Mutational analysis of a minibinder against a PadR-like regulator

The target was a PadR-like family transcriptional regulator from Arcanobacterium haemolyticum.

Target sequence: MRDNRSGKALTETSLLILLAFRQETHGYGAKIVIEERTGGRVKLGMGTLYGAINNMLEKGWIREVSRPSGKINYRITPHGEEQVVRERHRLVELLHLIGSDNGGAR

Starting binder sequence: DDDLEKILKMLREYFGEEVVEDFLEVVRSALKMYKDSDSSIDRAEDMLDTFLDDIFYYLDVVDEEILRELKRYVRRYLKEYKDR

A model of the two together, with the target as the first chain:
Amino acid sequence: MRDNRSGKALTETSLLILLAFRQETHGYGAKIVIEERTGGRVKLGMGTLYGAINNMLEKGWIREVSRPSGKINYRITPHGEEQVVRERHRLVELLHLIGSDNGGAR
Amino acid sequence: DDDLEKILKMLREYFGEEVVEDFLEVVRSALKMYKDSDSSIDRAEDMLDTFLDDIFYYLDVVDEEILRELKRYVRRYLKEYKDR
Repeated sequence: MRDNRSGKALTETSLLILLAFRQETHGYGAKIVIEERTGGRVKLGMGTLYGAINNMLEKGWIREVSRPSGKINYRITPHGEEQVVRERHRLVELLHLIGSDNGGAR
Repeated sequence: DDDLEKILKMLREYFGEEVVEDFLEVVRSALKMYKDSDSSIDRAEDMLDTFLDDIFYYLDVVDEEILRELKRYVRRYLKEYKDR
């Protein structure tokens, strides 16, 4: 799969969804995890969530995991993890820039 | 139209208005994906079926007949939408 090296940032929503799927769970479960982890600040719309899930399946960032019950769970793949790592590096760089600009100087 | 209204009525009765609103958001997203990506209507159906499965599983509703009826209405609604 071709890596997205255009420098395009992940949206906060995409990042949160990928992080939620570090644990095997279904779509509604991811919604709950995101709301809990953000203290309710991010209330993810179900249309946005399920649209993102389908997009990430097509990109190979998450995969379906069949359960004996017939329910479908999702889990992040190595390709999805690469996107999270790249975004983490981008955010660390931005954090350093923010700190340098207002790093306690008076 | 009539099939969508039946779906909404059933969801409201069993789960309440929040699930109805969630379902409608998923419908809008599924139909947008269908129109924008030139994908088959089967993809939109899968998305709605998955949402319904998740809601029944997460909310611990053990009524497979209602779930099957909802999925049947979803299929009919999407077939009508495709034929427009």

Nothing was tested experimentally; all structures and effects on binding were predicted computationally.

(1) The binder mutations Asp22→Glu/Tyr57→Trp replaced a helix 2 residue resting on target Met46 and a helix 3 residue against target His26 and Lys71. The complex was predicted to be less stable. No reliable binding mode emerged, and the two enlargements could not be judged separately.

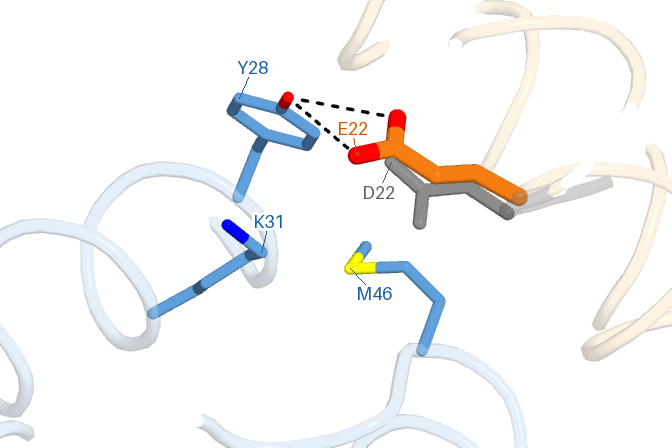
Asp22→Glu with target Tyr28, Lys31 and Met46 (in close-ups, old side chains are gray, new ones orange and target residues blue). Dashes in these pictures mark polar contacts in a single prediction; the text follows the consensus of the predictions, so the two can differ.

(2) Asp53→Gly/Tyr57→Trp altered helix 3 where Asp53 grazed target Lys71 and Tyr57 met target His26 and Lys71. The predicted effect was neutral. Gly53 made no lasting contact, while Trp57 kept both partners, suggesting that this loop surface accepted either aromatic ring.

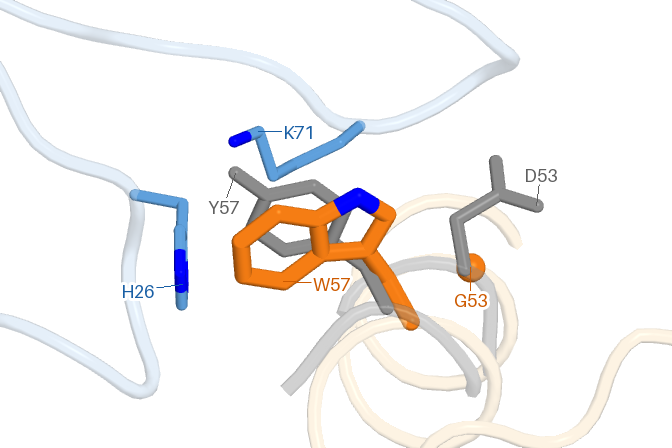
Tyr57→Trp/Asp53→Gly with target His26 and Lys71.

(3) Glu25→Met/Phe51→Met removed a hydrogen bond to the target Met46 backbone and a ring lying against target Met46 and Tyr50. This variant was expected to bind less strongly. Its placement was uncertain; losing either the carboxylate or the rigid ring could have been responsible.

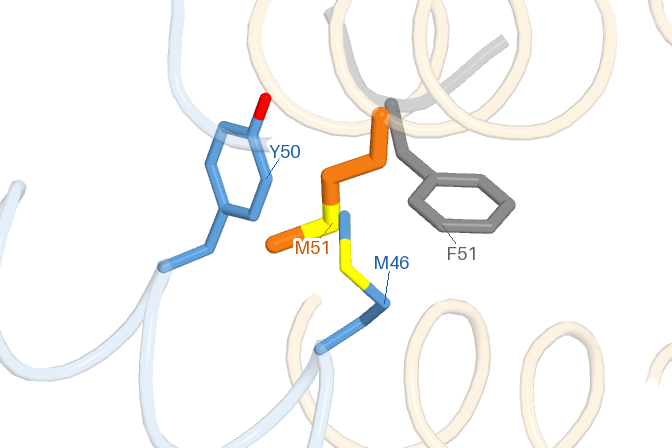
Phe51→Met with target Met46 and Tyr50.

(4) Asp22→Glu alone lengthened the acidic side chain touching target Met46. The modelled complex was less stable and could not be positioned reliably. The contacts offered no explanation, but this mutation may have sufficed for the result of variant 1.

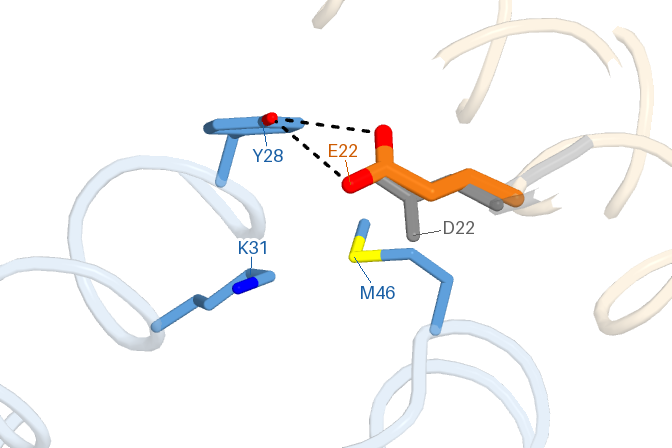
Asp22→Glu with target Tyr28, Lys31 and Met46.

(5) Val26→His/Tyr58→Phe changed a helix 2 contact with target Met46 and Tyr50 and a helix 3 contact with target His26, Tyr28 and Ile32. The prediction was a probable impairment, with no dependable arrangement. A polar imidazole may have suited the hydrophobic patch poorly, although the lost tyrosine hydroxyl could also have mattered.

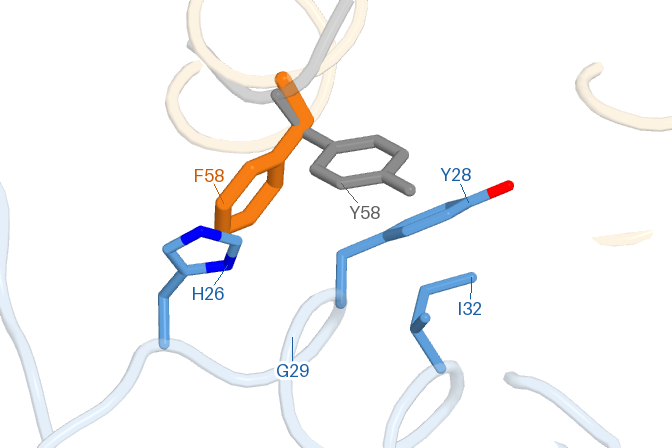
Tyr58→Phe, overlaid on the parent pose, with target His26, Tyr28, Gly29 and Ile32.

(6) Asp54→Thr replaced a helix 3 residue that touched target His26 and hydrogen-bonded to target Tyr50 and the Gly27 backbone. Weaker binding was predicted, and docking became uncertain. A branched, neutral threonine probably could not reproduce both bonds of the carboxylate.

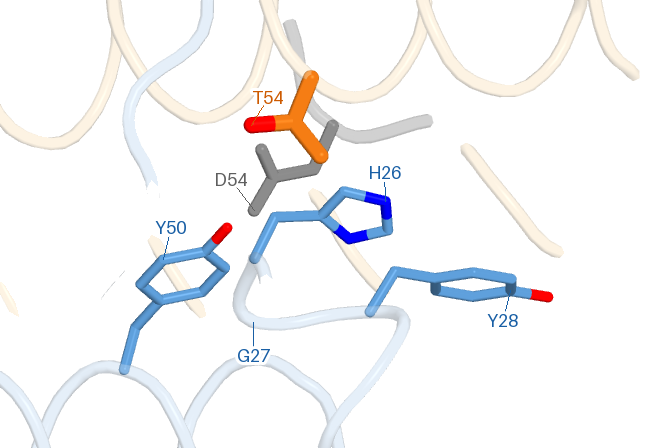
Asp54→Thr with target His26, Gly27, Tyr28 and Tyr50.

(7) Glu25→Arg/Asp53→Thr/Tyr57→Arg/Tyr58→Phe altered the bond to the target Met46 backbone, a marginal contact with target Lys71, and two rings that together covered target His26, Tyr28, Ile32 and Lys71. The computed complex was less stable and lacked a trustworthy geometry. Added positive charge near target Lys71 was one possible cause.

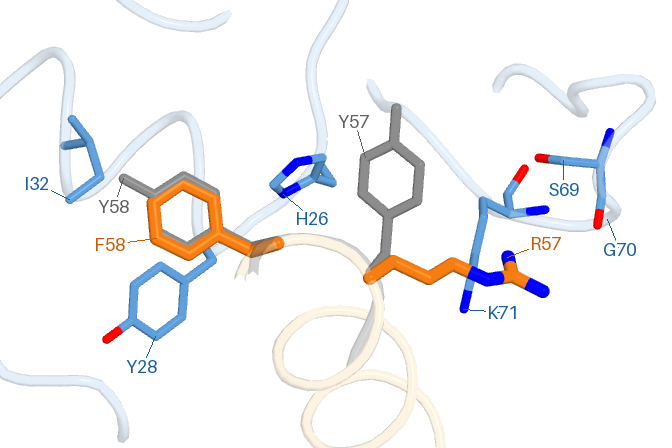
Tyr57→Arg/Tyr58→Phe, overlaid on the parent pose, with target His26, Tyr28, Ile32, Ser69, Gly70 and Lys71.

(8) Ser29→Thr/Tyr57→Trp/Tyr58→Gln/Leu59→Phe changed the same two tyrosines, a helix 2 serine bonded to the target Gly47 backbone, and a leucine without steady target contact. The prediction was a probable improvement, and this became the parent sequence. Thr29 and Trp57 preserved the earlier contacts. Gln58 hydrogen-bonded to target His26 while still touching Tyr28 and Ile32, and Phe59 reached target Tyr28. Binder Asp22 gained a salt bridge to target Lys31, while binder Thr50 left target Tyr50. The new bond and aromatic packing plausibly helped, but no mutation was isolated.

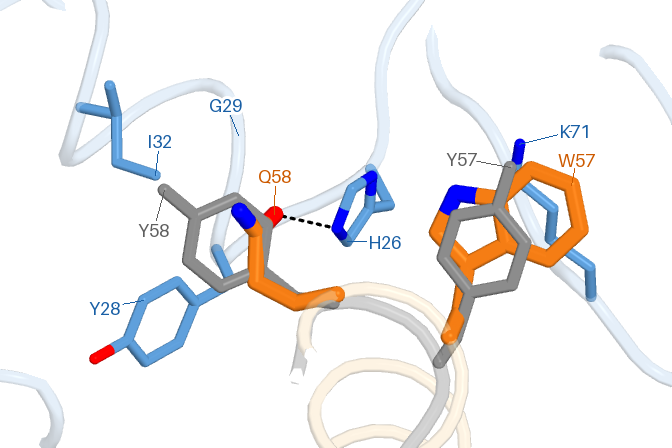
Tyr58→Gln/Tyr57→Trp with target His26, Tyr28, Gly29, Ile32 and Lys71.

(9) Asp22→Asn/Gln58→Met replaced the binder's salt-bridge partner for target Lys31 and its hydrogen-bond partner for target His26. Binding was predicted to be much weaker, with no reliable placement. Removing two polar links together was the likely cause.

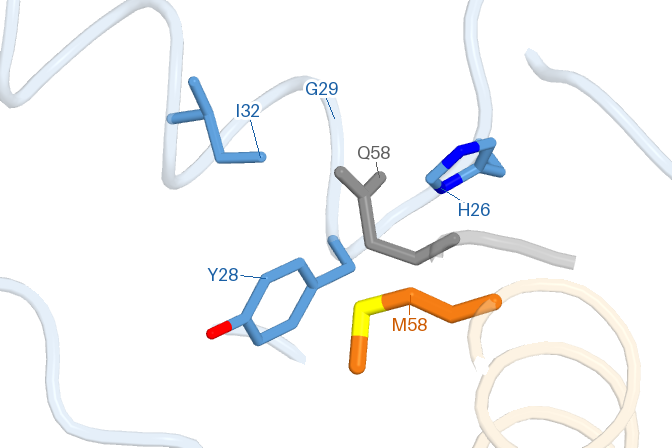
Gln58→Met with target His26, Tyr28, Gly29 and Ile32.

(10) Thr29→Val/Phe51→Met removed the hydroxyl bonded to the target Gly47 backbone and the ring against target Met46 and Tyr50. The modelled complex was far less stable and its geometry unresolved. Phe51→Met was shared with variant 3, hinting that the ring mattered, although neither variant isolated it.

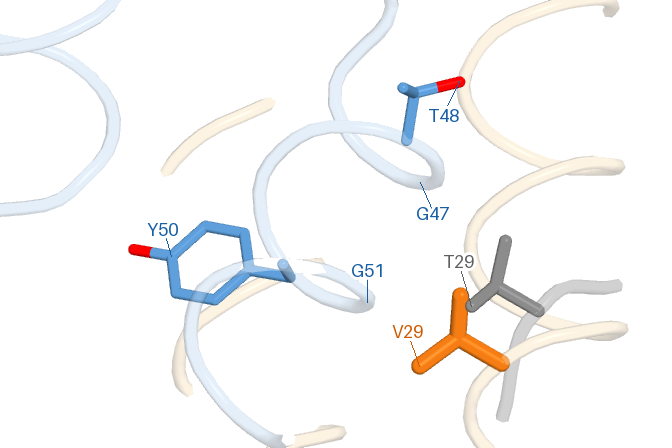
Thr29→Val with target Gly47, Thr48, Tyr50 and Gly51.

(11) Phe59→Glu put an acid in place of the helix 3 ring touching target Tyr28. Impairment was predicted. Glu59 made no steady contact, and the binder lost the Asp22 salt bridge, the Thr29 hydrogen bond and Val26 packing on target Tyr50. New contacts with target Gly45, Gly51 and Tyr50 apparently did not compensate, suggesting that Phe59 helped seat the whole interface.

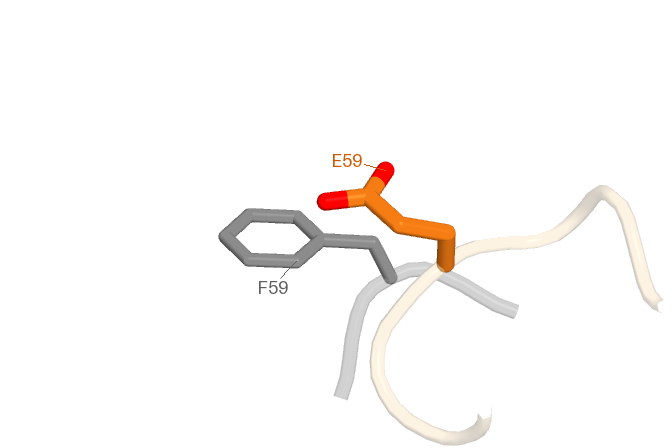
Phe59→Glu, with the parent binder overlaid on the new pose and no target residue near enough to draw.

(12) Asp22→Glu lengthened a residue that now both touched target Met46 and paired with target Lys31. The variant was predicted to bind more strongly and became the parent sequence. Glu22 kept both interactions and added packing and a hydrogen bond with target Tyr28. Binder Phe51 also reached Tyr28, and binder Met47 reached target Asn54. Given variant 4, the extra reach seemed useful only in the setting created by variant 8.

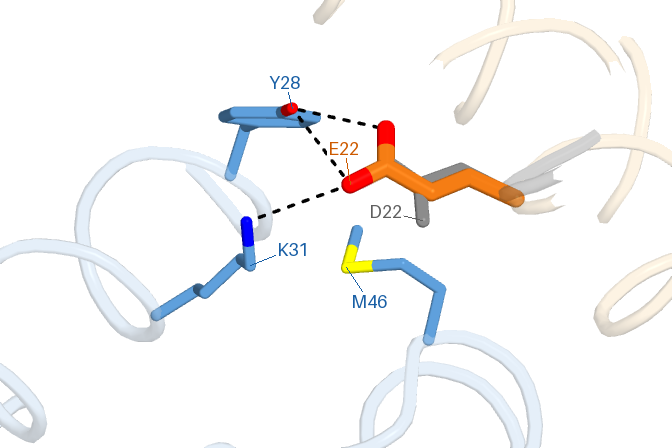
Asp22→Glu with target Tyr28, Lys31 and Met46.

(13) Asp54→Arg reversed the charge of the binder residue beside target His26, Gly27 and Tyr50. The computed complex was far less stable, with no credible binding mode. A long cation probably could neither fit this site nor accept its hydrogen bonds.

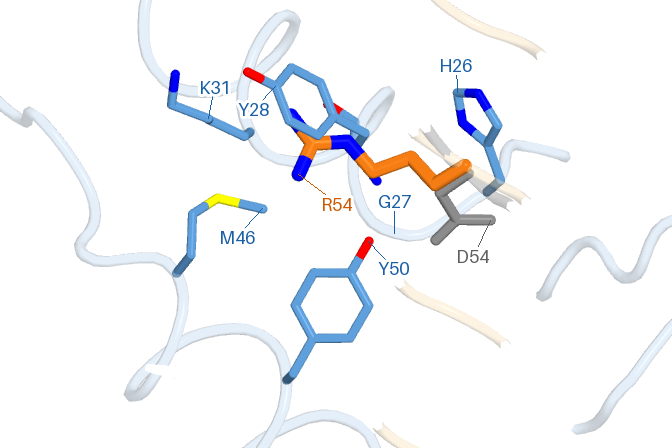
Asp54→Arg, overlaid on the parent pose, with target His26, Gly27, Tyr28, Lys31, Met46 and Tyr50.

(14) Glu25→Asp/Asp53→Gly shortened the acid bonded to the target Met46 backbone and removed a side chain that no longer held any steady contact. The prediction was an improvement, and both mutations entered the parent sequence. Asp25 bonded to the backbones of target Met46 and Gly47, and Gly53 skimmed target Gly70 and Lys71. Binder Met33 and Met47 reached target Gly51, and binder Thr50 reached target Ile72; the Thr29 hydrogen bond and Phe51 contact with target Tyr28 disappeared. Aspartate may have better matched the exposed backbone amides at the start of the target helix, although its effect was not isolated.

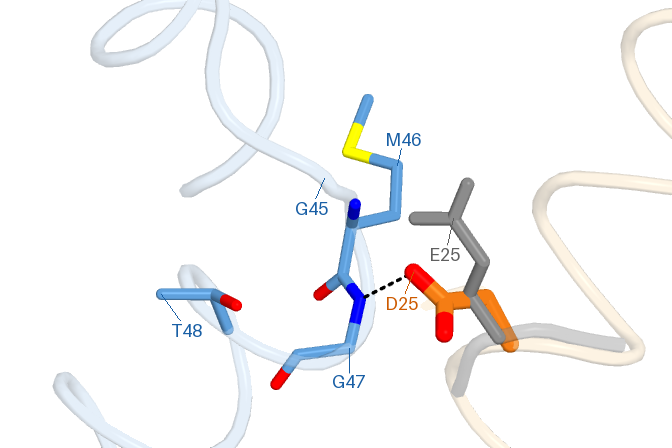
Glu25→Asp with target Gly45, Met46, Gly47 and Thr48.

(15) Lys32→Gln/Ser39→Val changed a helix 2 residue and a loop residue of the binder, neither in steady contact with the target. Stronger binding was predicted, and this became the parent sequence. Gln32 remained out of contact and Val39 only brushed target Asn54, while Asp25 lost packing on target Gly47 and binder Met47 left target Gly51. These contacts did not explain the gain.

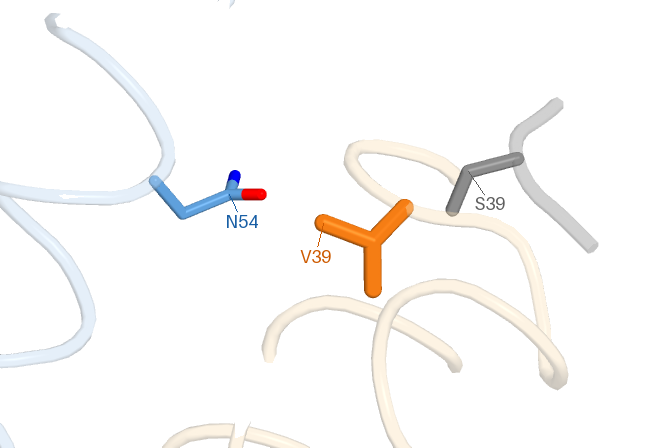
Ser39→Val with target Asn54.

(16) Phe51→Tyr/Asp54→Leu added a hydroxyl to the ring against target Met46 and Tyr50 and replaced the acid that touched target His26 and now bonded to target Tyr50 and the Ile72 backbone. The complex was predicted to be much less stable and could not be placed reliably. Leucine could form neither bond, and the hydroxyl may have crowded a hydrophobic contact.

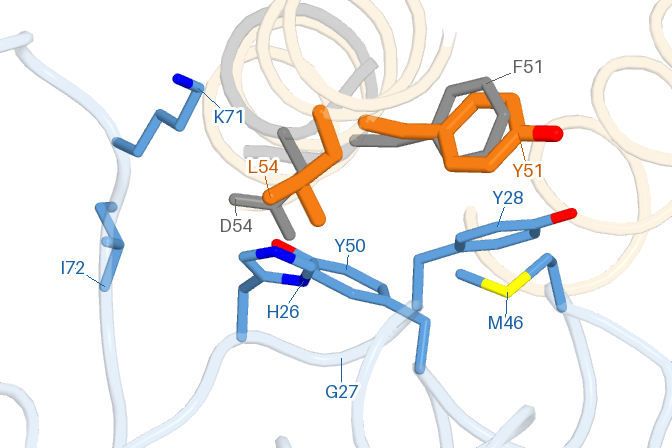
Asp54→Leu/Phe51→Tyr with target His26, Gly27, Tyr28, Met46, Tyr50, Lys71 and Ile72.

(17) Asp36→Asn/Leu48→Ile made conservative changes in helices 2 and 3, at positions lacking steady target contact. The predicted effect was about nil, and the parent sequence was kept. Both residues stayed off the interface, which probably explained the tolerance; target Tyr50 gained packing from binder Asp54 and lost it from binder Val26.

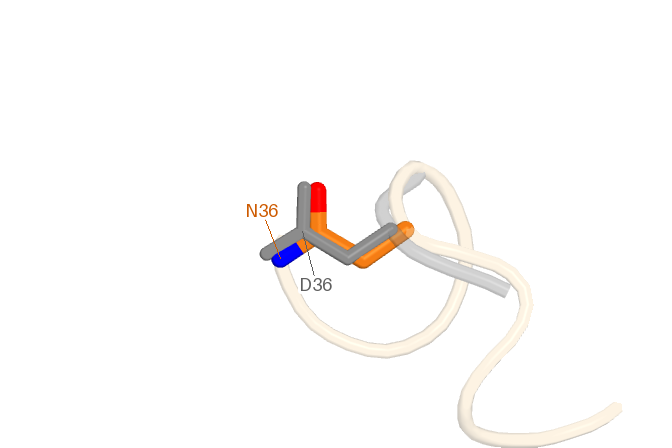
Asp36→Asn, with no target residue near enough to draw.

(18) Asp54→Leu alone removed the carboxylate bonded to target Tyr50 and the Ile72 backbone. Much weaker binding was predicted, again without a dependable geometry. This mutation could thus account for variant 16 by itself, probably because a similarly shaped hydrocarbon left the target's polar groups unpaired.

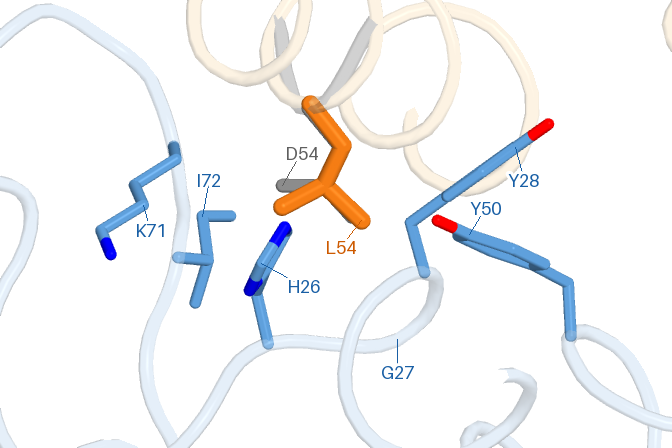
Asp54→Leu, overlaid on the parent pose, with target His26, Gly27, Tyr28, Tyr50, Lys71 and Ile72.

The best design was variant 15, which combined the mutations of variants 8, 12, 14 and 15. Its interface was modelled with confidence, and it was predicted to bind far better than the starting binder.

Final binder sequence: DDDLEKILKMLREYFGEEVVEEFLDVVRTALQMYKDSDVSIDRAEDMLDTFLGDIFWQFDVVDEEILRELKRYVRRYLKEYKDR

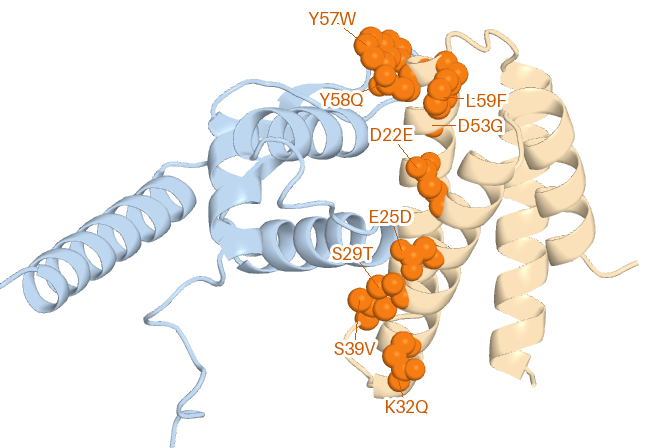
The final complex, with the target pale blue, the binder pale orange and side chains differing from the start as orange spheres.

Overall, the predictions favored two binder helices combining hydrophobic packing with short polar links. The clearest preference was for binder Asp54, bonded to target Tyr50 and nearby backbone; threonine, arginine and leucine all fared worse. Target Met46 and Tyr50 were covered by nonpolar binder residues, chiefly Val26 and Phe51, with Met47 also on Tyr50. Target Tyr28 favored an aromatic ring at binder position 59 and, once the mutations of variant 8 were present, glutamate at 22. Binder Asp25 suited the target Met46–Gly47 backbone, Gln58 supplied a hydrogen bond to target His26, and tyrosine or tryptophan at 57 served against target His26 and Lys71. The predictions argued against replacing Asp54 or putting an acid at 59 and, less directly, against methionine at 51 or removing the polar groups at 22, 25 and 58.